The site on this phosphoglycerate mutase (2,3-diphosphoglycerate-dependent, from Eubacteriales) mixes two kinds of chemistry. Leucines and isoleucines lie among aspartates, serines and a glutamate on a largely helical surface, so a binder must cover hydrophobic side chains while leaving their polar neighbours hydrated or paired. The binder here is a nanobody. Every structure and every verdict on binding comes from computation, and none from measurement.

Target sequence: MEKVLCMNKKIYLIRHGKIDIGNEKRYLGITDLSLDHEGIAQAKFLKSYFKQIPIEKIFTSPLTRCLQTTKIICEEKKQIFIPIKEFTEINMGIWENKPISYIKKNFPQAYEDRGGNLGSFIPPEGESFNQLASRVLLAFDSIVDRYARNIMIVAHAGVNRVILSYILGLSIEDIFSIQQPYGCVNELICNDANKKWEYKRLI

Starting nanobody sequence: EVQLVESGGGLVQPGRSLTLSCAASGSTLSNYTVGWYRQAPGKQRELVAAISRRFTHYADSVKGRFTISRDNAKNSIYLQMNSLRPEDTALYYCARLDYGFGSRYYWGQGTQVTVSS

A model of the two together, with the target as the first chain:
């Protein structure tokens, strides 16, 4: 049993349900927010969706919004899930929970530096998307190699975009072209014969 | 249980090269993510390079200068370090990661690399 070939198994990559961030966009990474009412409803829809889909292993970010989403999905499966610290969202450092407008107004050079160098820019006391990619992809690849059947991963928009950018051959600089709405389900299939990934968004 | 032993560290002048080795015993490195981490005095341990079956990753600070490789027959990994700089001075650790138990790391004892004139 040297290797587990990833042939025809499906990886379900899910973004947590909705959280309440108010009326304007803000930088949220490790700030630990719970699901709002709509987010709980999204997780309940996912519970029904996955009820008849066999899943060998279920992994989740340890942040509360992902744990809540995963717990609801698993209620009727009677199945444990495994928190993976490497799937925690990007740490935005001192930008955490700040409105984007606040950063644009008060730190315009840093805002532009990030826009021009998305992969390498590090908010103070935070991490870059390249650093996020490092911890996320190493964990993802190892997990995919270890399990022969379907896998579920419940994570965040940034984490999912990093995985999907690798799958699609996109530069980190282009990851925001990948849409990841709350409660979405991405289906990934690894075909070892041609070493290509197949991807579609199911929800 | 896997045991990891690093070697190849030492004192070297800036611009020179070193090769670090990590030999594993008690369990295989195959099918696991394995890597090199480093810790400079007063700093946190940071990823330098890692390798999985399909993926090789390098920290931005070492990209183009360092190369990680794996030899499954010898149950070993290597770090070729070229064009060394004083900021590469650190204790270098080999690690094997096992995600089946919630992100468990198995660490070696480390090997010191010092880059100084």

Numbering is sequential along each chain, with no antibody scheme. At the start, CDR1 meets the target's N-terminus, L138 and R146. CDR2 follows the target helix from S134 to D145, and CDR3 spans that helix and target I84, K85 and E86. Each design is made from and compared with the parent sequence, meaning the best so far.

The first substitution, R53Y in CDR2, is predicted to be tolerated. Arginine touches target K3 and forms a salt bridge with D145, whereas tyrosine rests against D145 and hydrogen-bonds through its backbone to D141. Binder R54 also loses its bridge to target D145, but binder N31 gains a hydrogen bond there, which may compensate. The parent sequence is unchanged.

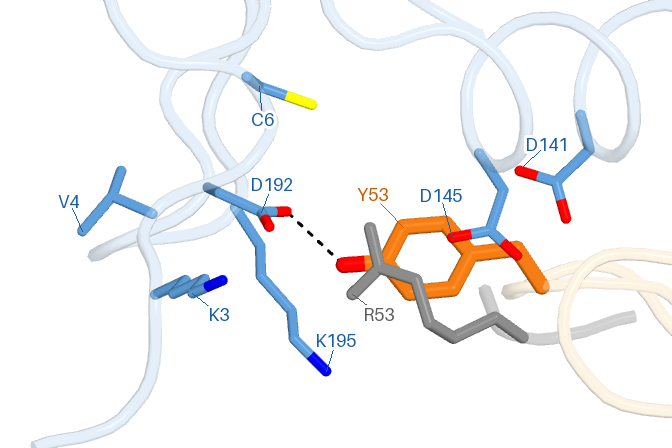
R53Y near target K3, D141 and D145, with the old side chain gray, the new one orange and target residues blue. Dashes in these pictures mark polar contacts in a single prediction; the discussion ignores those that don't recur across predictions.

With N31G in CDR1 and F55V in CDR2, computed binding goes up sharply. Position 31 gives up target E2 and K3 for a backbone hydrogen bond to S142. Valine keeps phenylalanine's contacts with target L137, D141 and Y166, adding L138 and a backbone hydrogen bond to D141, while binder R54 loses its bridge to target D145. Smaller residues may let both loops settle closer to the helix, although neither substitution can be credited alone. Both are carried forward.

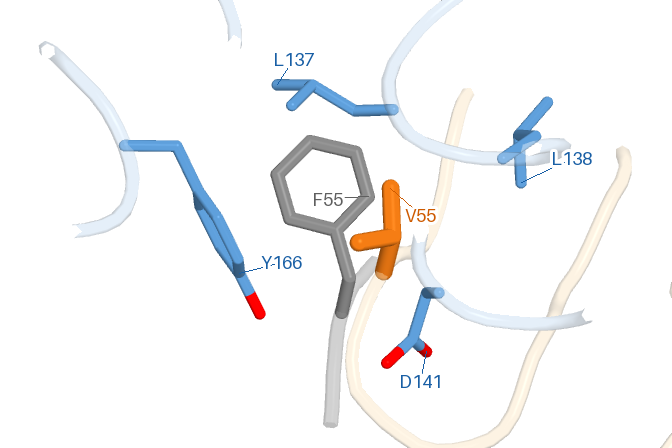
F55V with target L137, L138, D141 and Y166.

Combining T33L in CDR1 with L97Y in CDR3 is predicted to be severely damaging. Leucine still touches target L138 but lacks the hydroxyl that bonds to its backbone. The new tyrosine hydrogen-bonds to target E86, while binder S103 loses its hold on target K85 and E86, and binder G31 its bond to target S142. Added bulk may displace the loops, but the responsible position is uncertain. Neither change is kept.

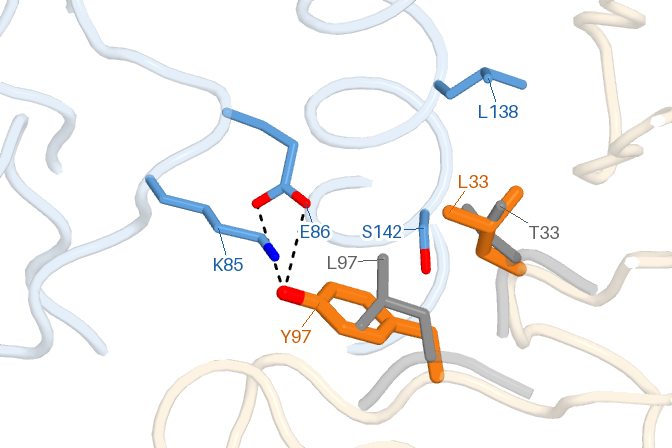
T33L and L97Y with target K85, E86, L138 and S142.

T56I in CDR2 leaves the modelled interaction about the same. Neither threonine nor isoleucine makes lasting contact with the target, which probably explains why a more hydrophobic side chain achieves so little here. T56 stays.

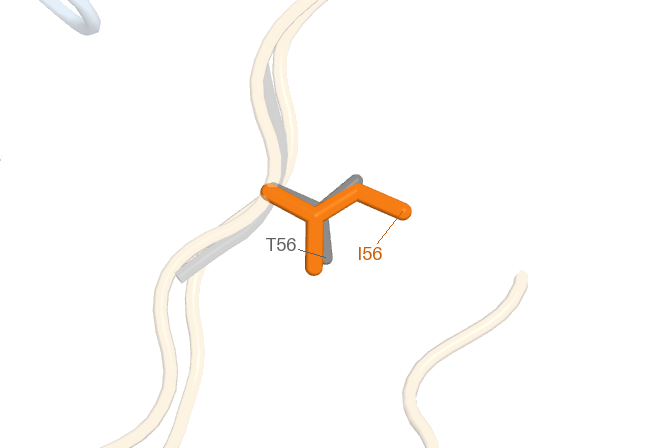
T56I, with no target residue near enough to be drawn.

The design carrying R53F in CDR2 and S103I in CDR3 is predicted to bind far more weakly. It removes both the charge that pairs with target D145 and the hydroxyl that bonds to target E86. The nanobody cannot be placed reliably, so its new contacts are unknown. The earlier tolerance of tyrosine at 53 casts suspicion on S103I, without isolating it. The pair is dropped.

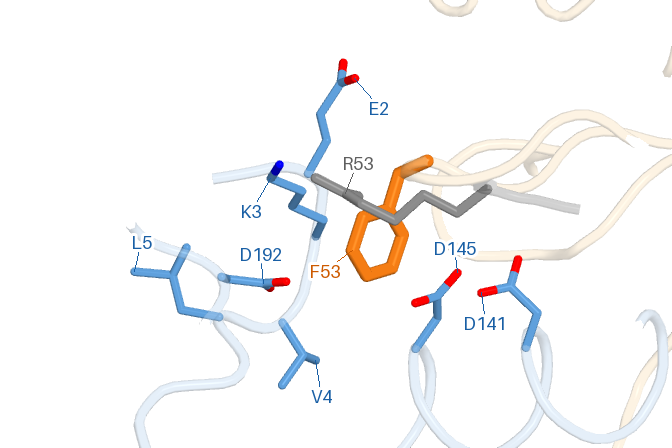
R53F with target L5, D141 and D145 among the surrounding residues.

S30E in CDR1 is expected to have little effect on affinity. Serine only grazes target R146, and glutamate finds no stable partner. An opposite charge in the vicinity does not ensure a salt bridge, particularly for a flexible side chain that can stay hydrated. The parent sequence retains S30.

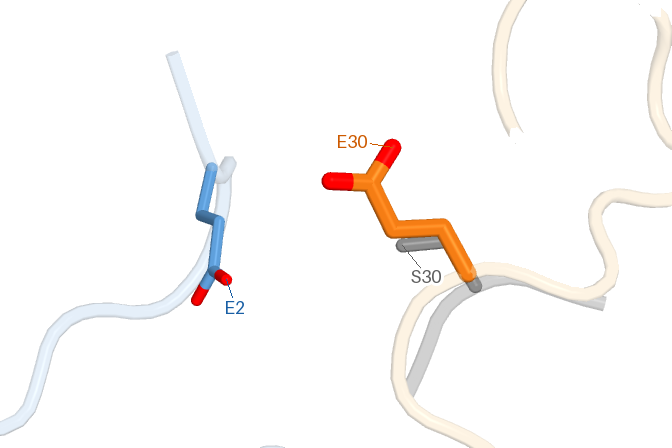
S30E with target E2.

Computed binding goes down with G102W in CDR3. Glycine lies at the fringe of target I82, P83 and I84, yet the much larger tryptophan gains no steady contact. Meanwhile binder Y99 loses target I84, and binder S103 no longer lies against target K85. Glycine's small size or backbone freedom may help position these neighbours, and it is kept.

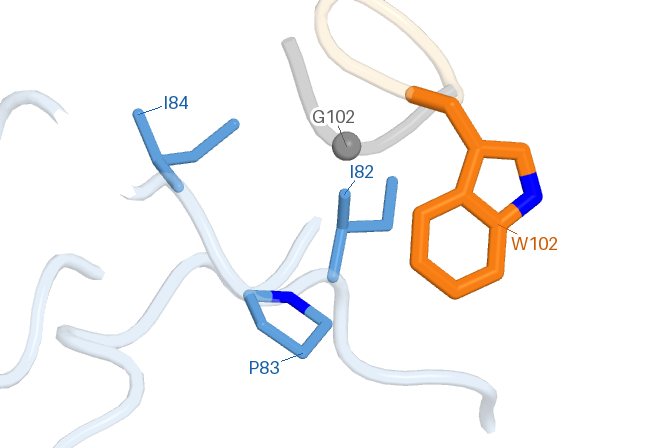
G102W beside target I82, P83 and I84.

R53Y, now made alongside the inherited G31 and V55, is predicted to be neutral. Tyrosine preserves the backbone hydrogen bond to target D141 and contact with D145, but loses L5 and the D145 salt bridge. Binder R54 loses its bridge to target D141, while binder S52 gains contact with target S142. Tolerance in both backgrounds suggests that the charge at 53 is dispensable. With no gain, R53 remains.

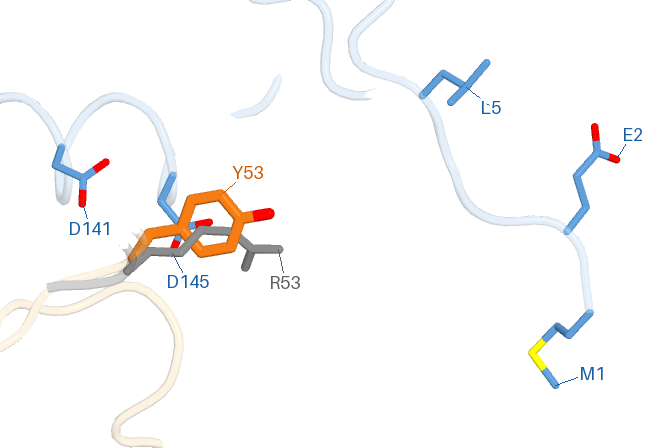
R53Y with target M1, E2, L5, D141 and D145.

The modelled interaction gets much weaker with S52K in CDR2. Serine hydrogen-bonds to target D141, whereas lysine extends to S142 and forms a salt bridge with D145. Despite some added contacts nearby, binder G31, Y32 and T33 lose their hydrogen bonds to target S142, R146 and the L138 backbone, respectively. The long side chain seems to disrupt a close fit that the new charge pair cannot make up for. S52 is retained.

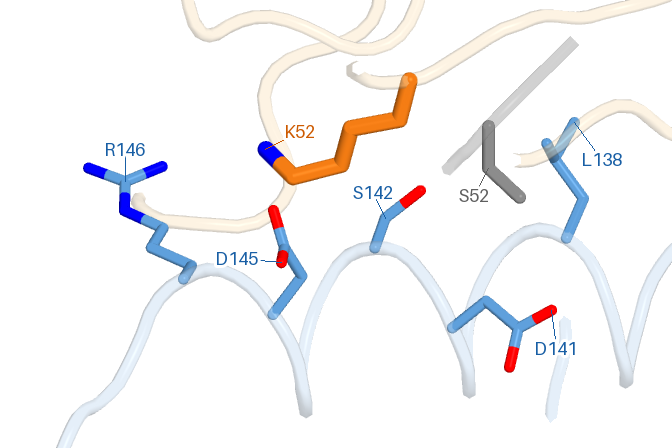
S52K with target L138, D141, S142, D145 and R146.

Together, T33P in CDR1 and S103G in CDR3 are expected to reduce affinity greatly. The original residues hydrogen-bond to target L138, S142 and E86. Proline has neither a hydroxyl nor a backbone NH, and glycine removes serine's hydroxyl, so both loops may lose their footing. No trustworthy bound arrangement emerges to confirm this or separate the effects, and neither substitution goes forward.

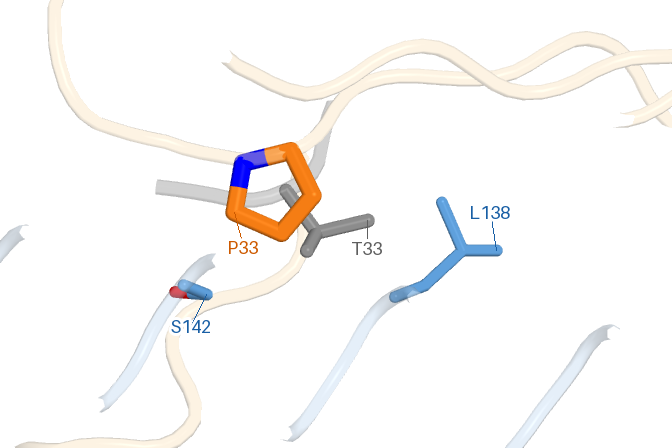
T33P beside target L138 and S142.

H57N in CDR2 with G100V in CDR3 leaves computed binding essentially level. Asparagine stays against target S134 without histidine's hydrogen bond. Valine reaches target R146, where glycine only skims I82 and Y147. Binder Y105 gains a hydrogen bond to target E86, but binder Y32 and G31 let go of target R146 and S142, respectively. Gains and losses may cancel, and the parent sequence stands.

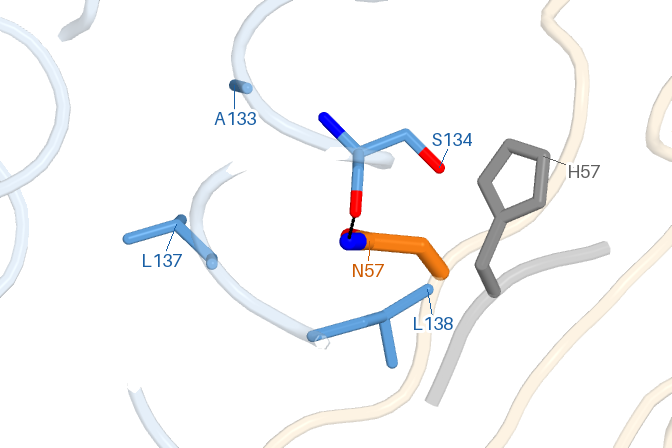
H57N with target A133, S134, L137 and L138.

On its own, T33F in CDR1 is predicted to be highly damaging. Phenylalanine keeps contact with target L138 and the backbone hydrogen bond to S142, but cannot bond to the L138 backbone. A restored salt bridge from binder R54 to target D145 does not rescue the design. This single substitution suggests that position 33 suits a small, possibly polar side chain, consistent with the leucine and proline designs. T33 stays.

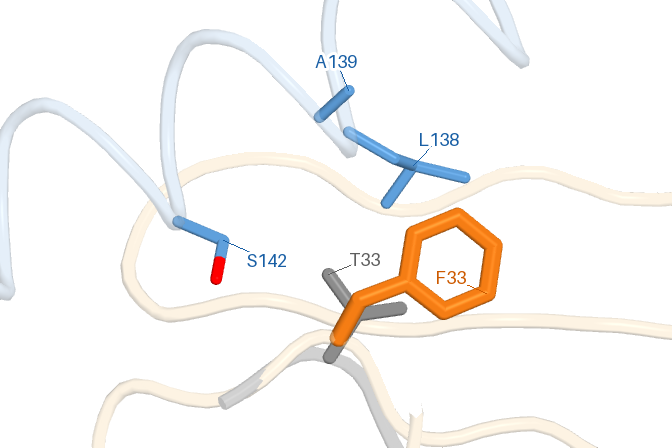
T33F with target L138, A139 and S142.

The design with L97I in CDR3 is predicted to bind more tightly. Leucine has only marginal contact with target E86, and isoleucine has no persistent contact, so the interface contacts do not explain the gain. Branching nearer the backbone might favor a useful loop shape, but that is conjecture. I97 joins the parent sequence.

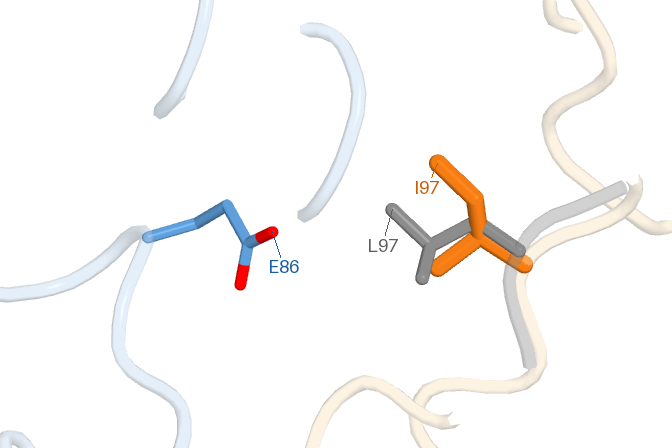
L97I with target E86.

Y99F in CDR3 is expected to reduce affinity. The ring still lies against target I84, E86, A139, S142 and I143, and adds L138. Binder Y105 gains a hydrogen bond to target E86, while binder G31 and T33 lose their backbone bonds to target S142. Tyrosine's hydroxyl has no evident hydrogen-bond partner on the target, so it may act indirectly by helping to seat the loops. Y99 is kept.

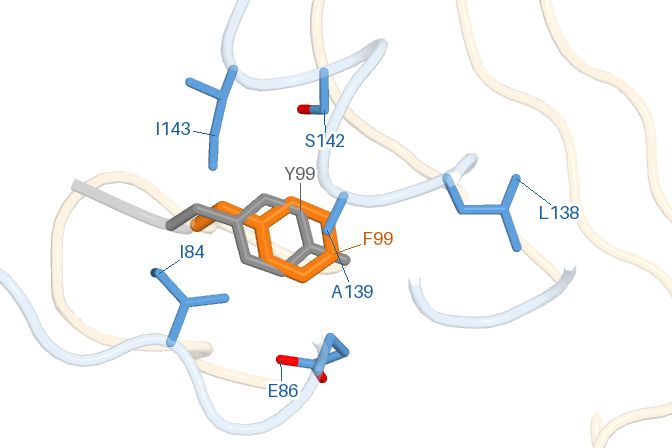
Y99F among target I84, E86, L138, A139, S142 and I143.

With H57V in CDR2, the modelled interaction gets stronger. Valine gives up histidine's hydrogen bond to target S134 but touches both S134 and L138. Binder Y99 also reaches target L138, and framework residue D60 hydrogen-bonds to target N130. Better hydrophobic coverage may outweigh the loss of CDR1 hydrogen bonds to target S142, R146 and the L138 backbone. That last bond belongs to binder T33, hinting that threonine's size and shape matter more than the bond itself. V57 is carried forward.

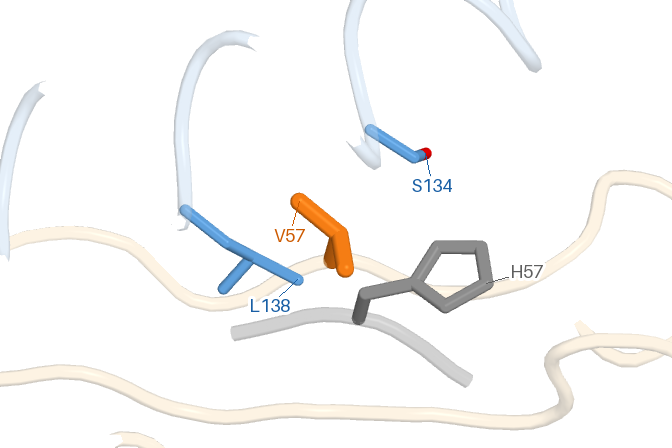
H57V beside target S134 and L138.

The best design overall carries N31G, F55V, H57V and L97I. It is predicted to bind far more tightly than the start, and its interface is modelled with confidence.

Final nanobody sequence: EVQLVESGGGLVQPGRSLTLSCAASGSTLSGYTVGWYRQAPGKQRELVAAISRRVTVYADSVKGRFTISRDNAKNSIYLQMNSLRPEDTALYYCARIDYGFGSRYYWGQGTQVTVSS

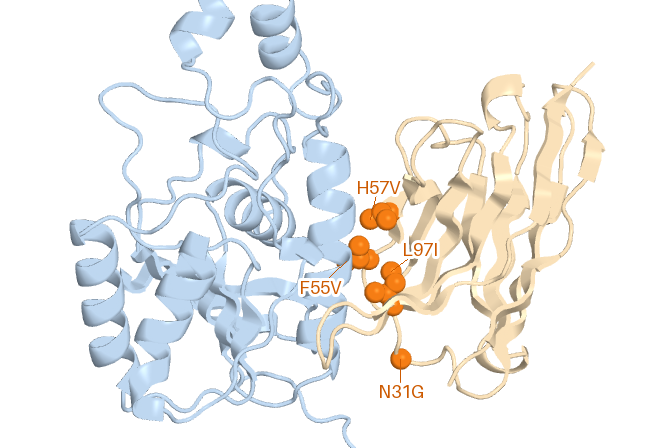
The whole final complex, with the target pale blue, the binder pale orange and side chains that differ from the start as orange spheres.

The predictions favor compact side chains around target L137 and L138, supplied by binder T33, A50, V55 and V57, with the benefit of V55 seen only together with G31. Beside this patch, target D141 takes hydrogen bonds from the small polar binder S52 and the CDR2 backbone, plus a salt bridge from binder R54. Binder position 53, against target D145, accepts arginine or tyrosine. In CDR3, the predictions favor tyrosine at 99 between target I84 and the helix, glycine at 102 and isoleucine at 97, while binder S103 and Y105 provide hydrogen bonds to target E86. They disfavor bulky residues at binder positions 33, 52 and 102, loss of the Y99 hydroxyl and, on the evidence of paired substitutions only, replacement of S103. At this site, close fit appears to count for more in computed binding than an extra salt bridge.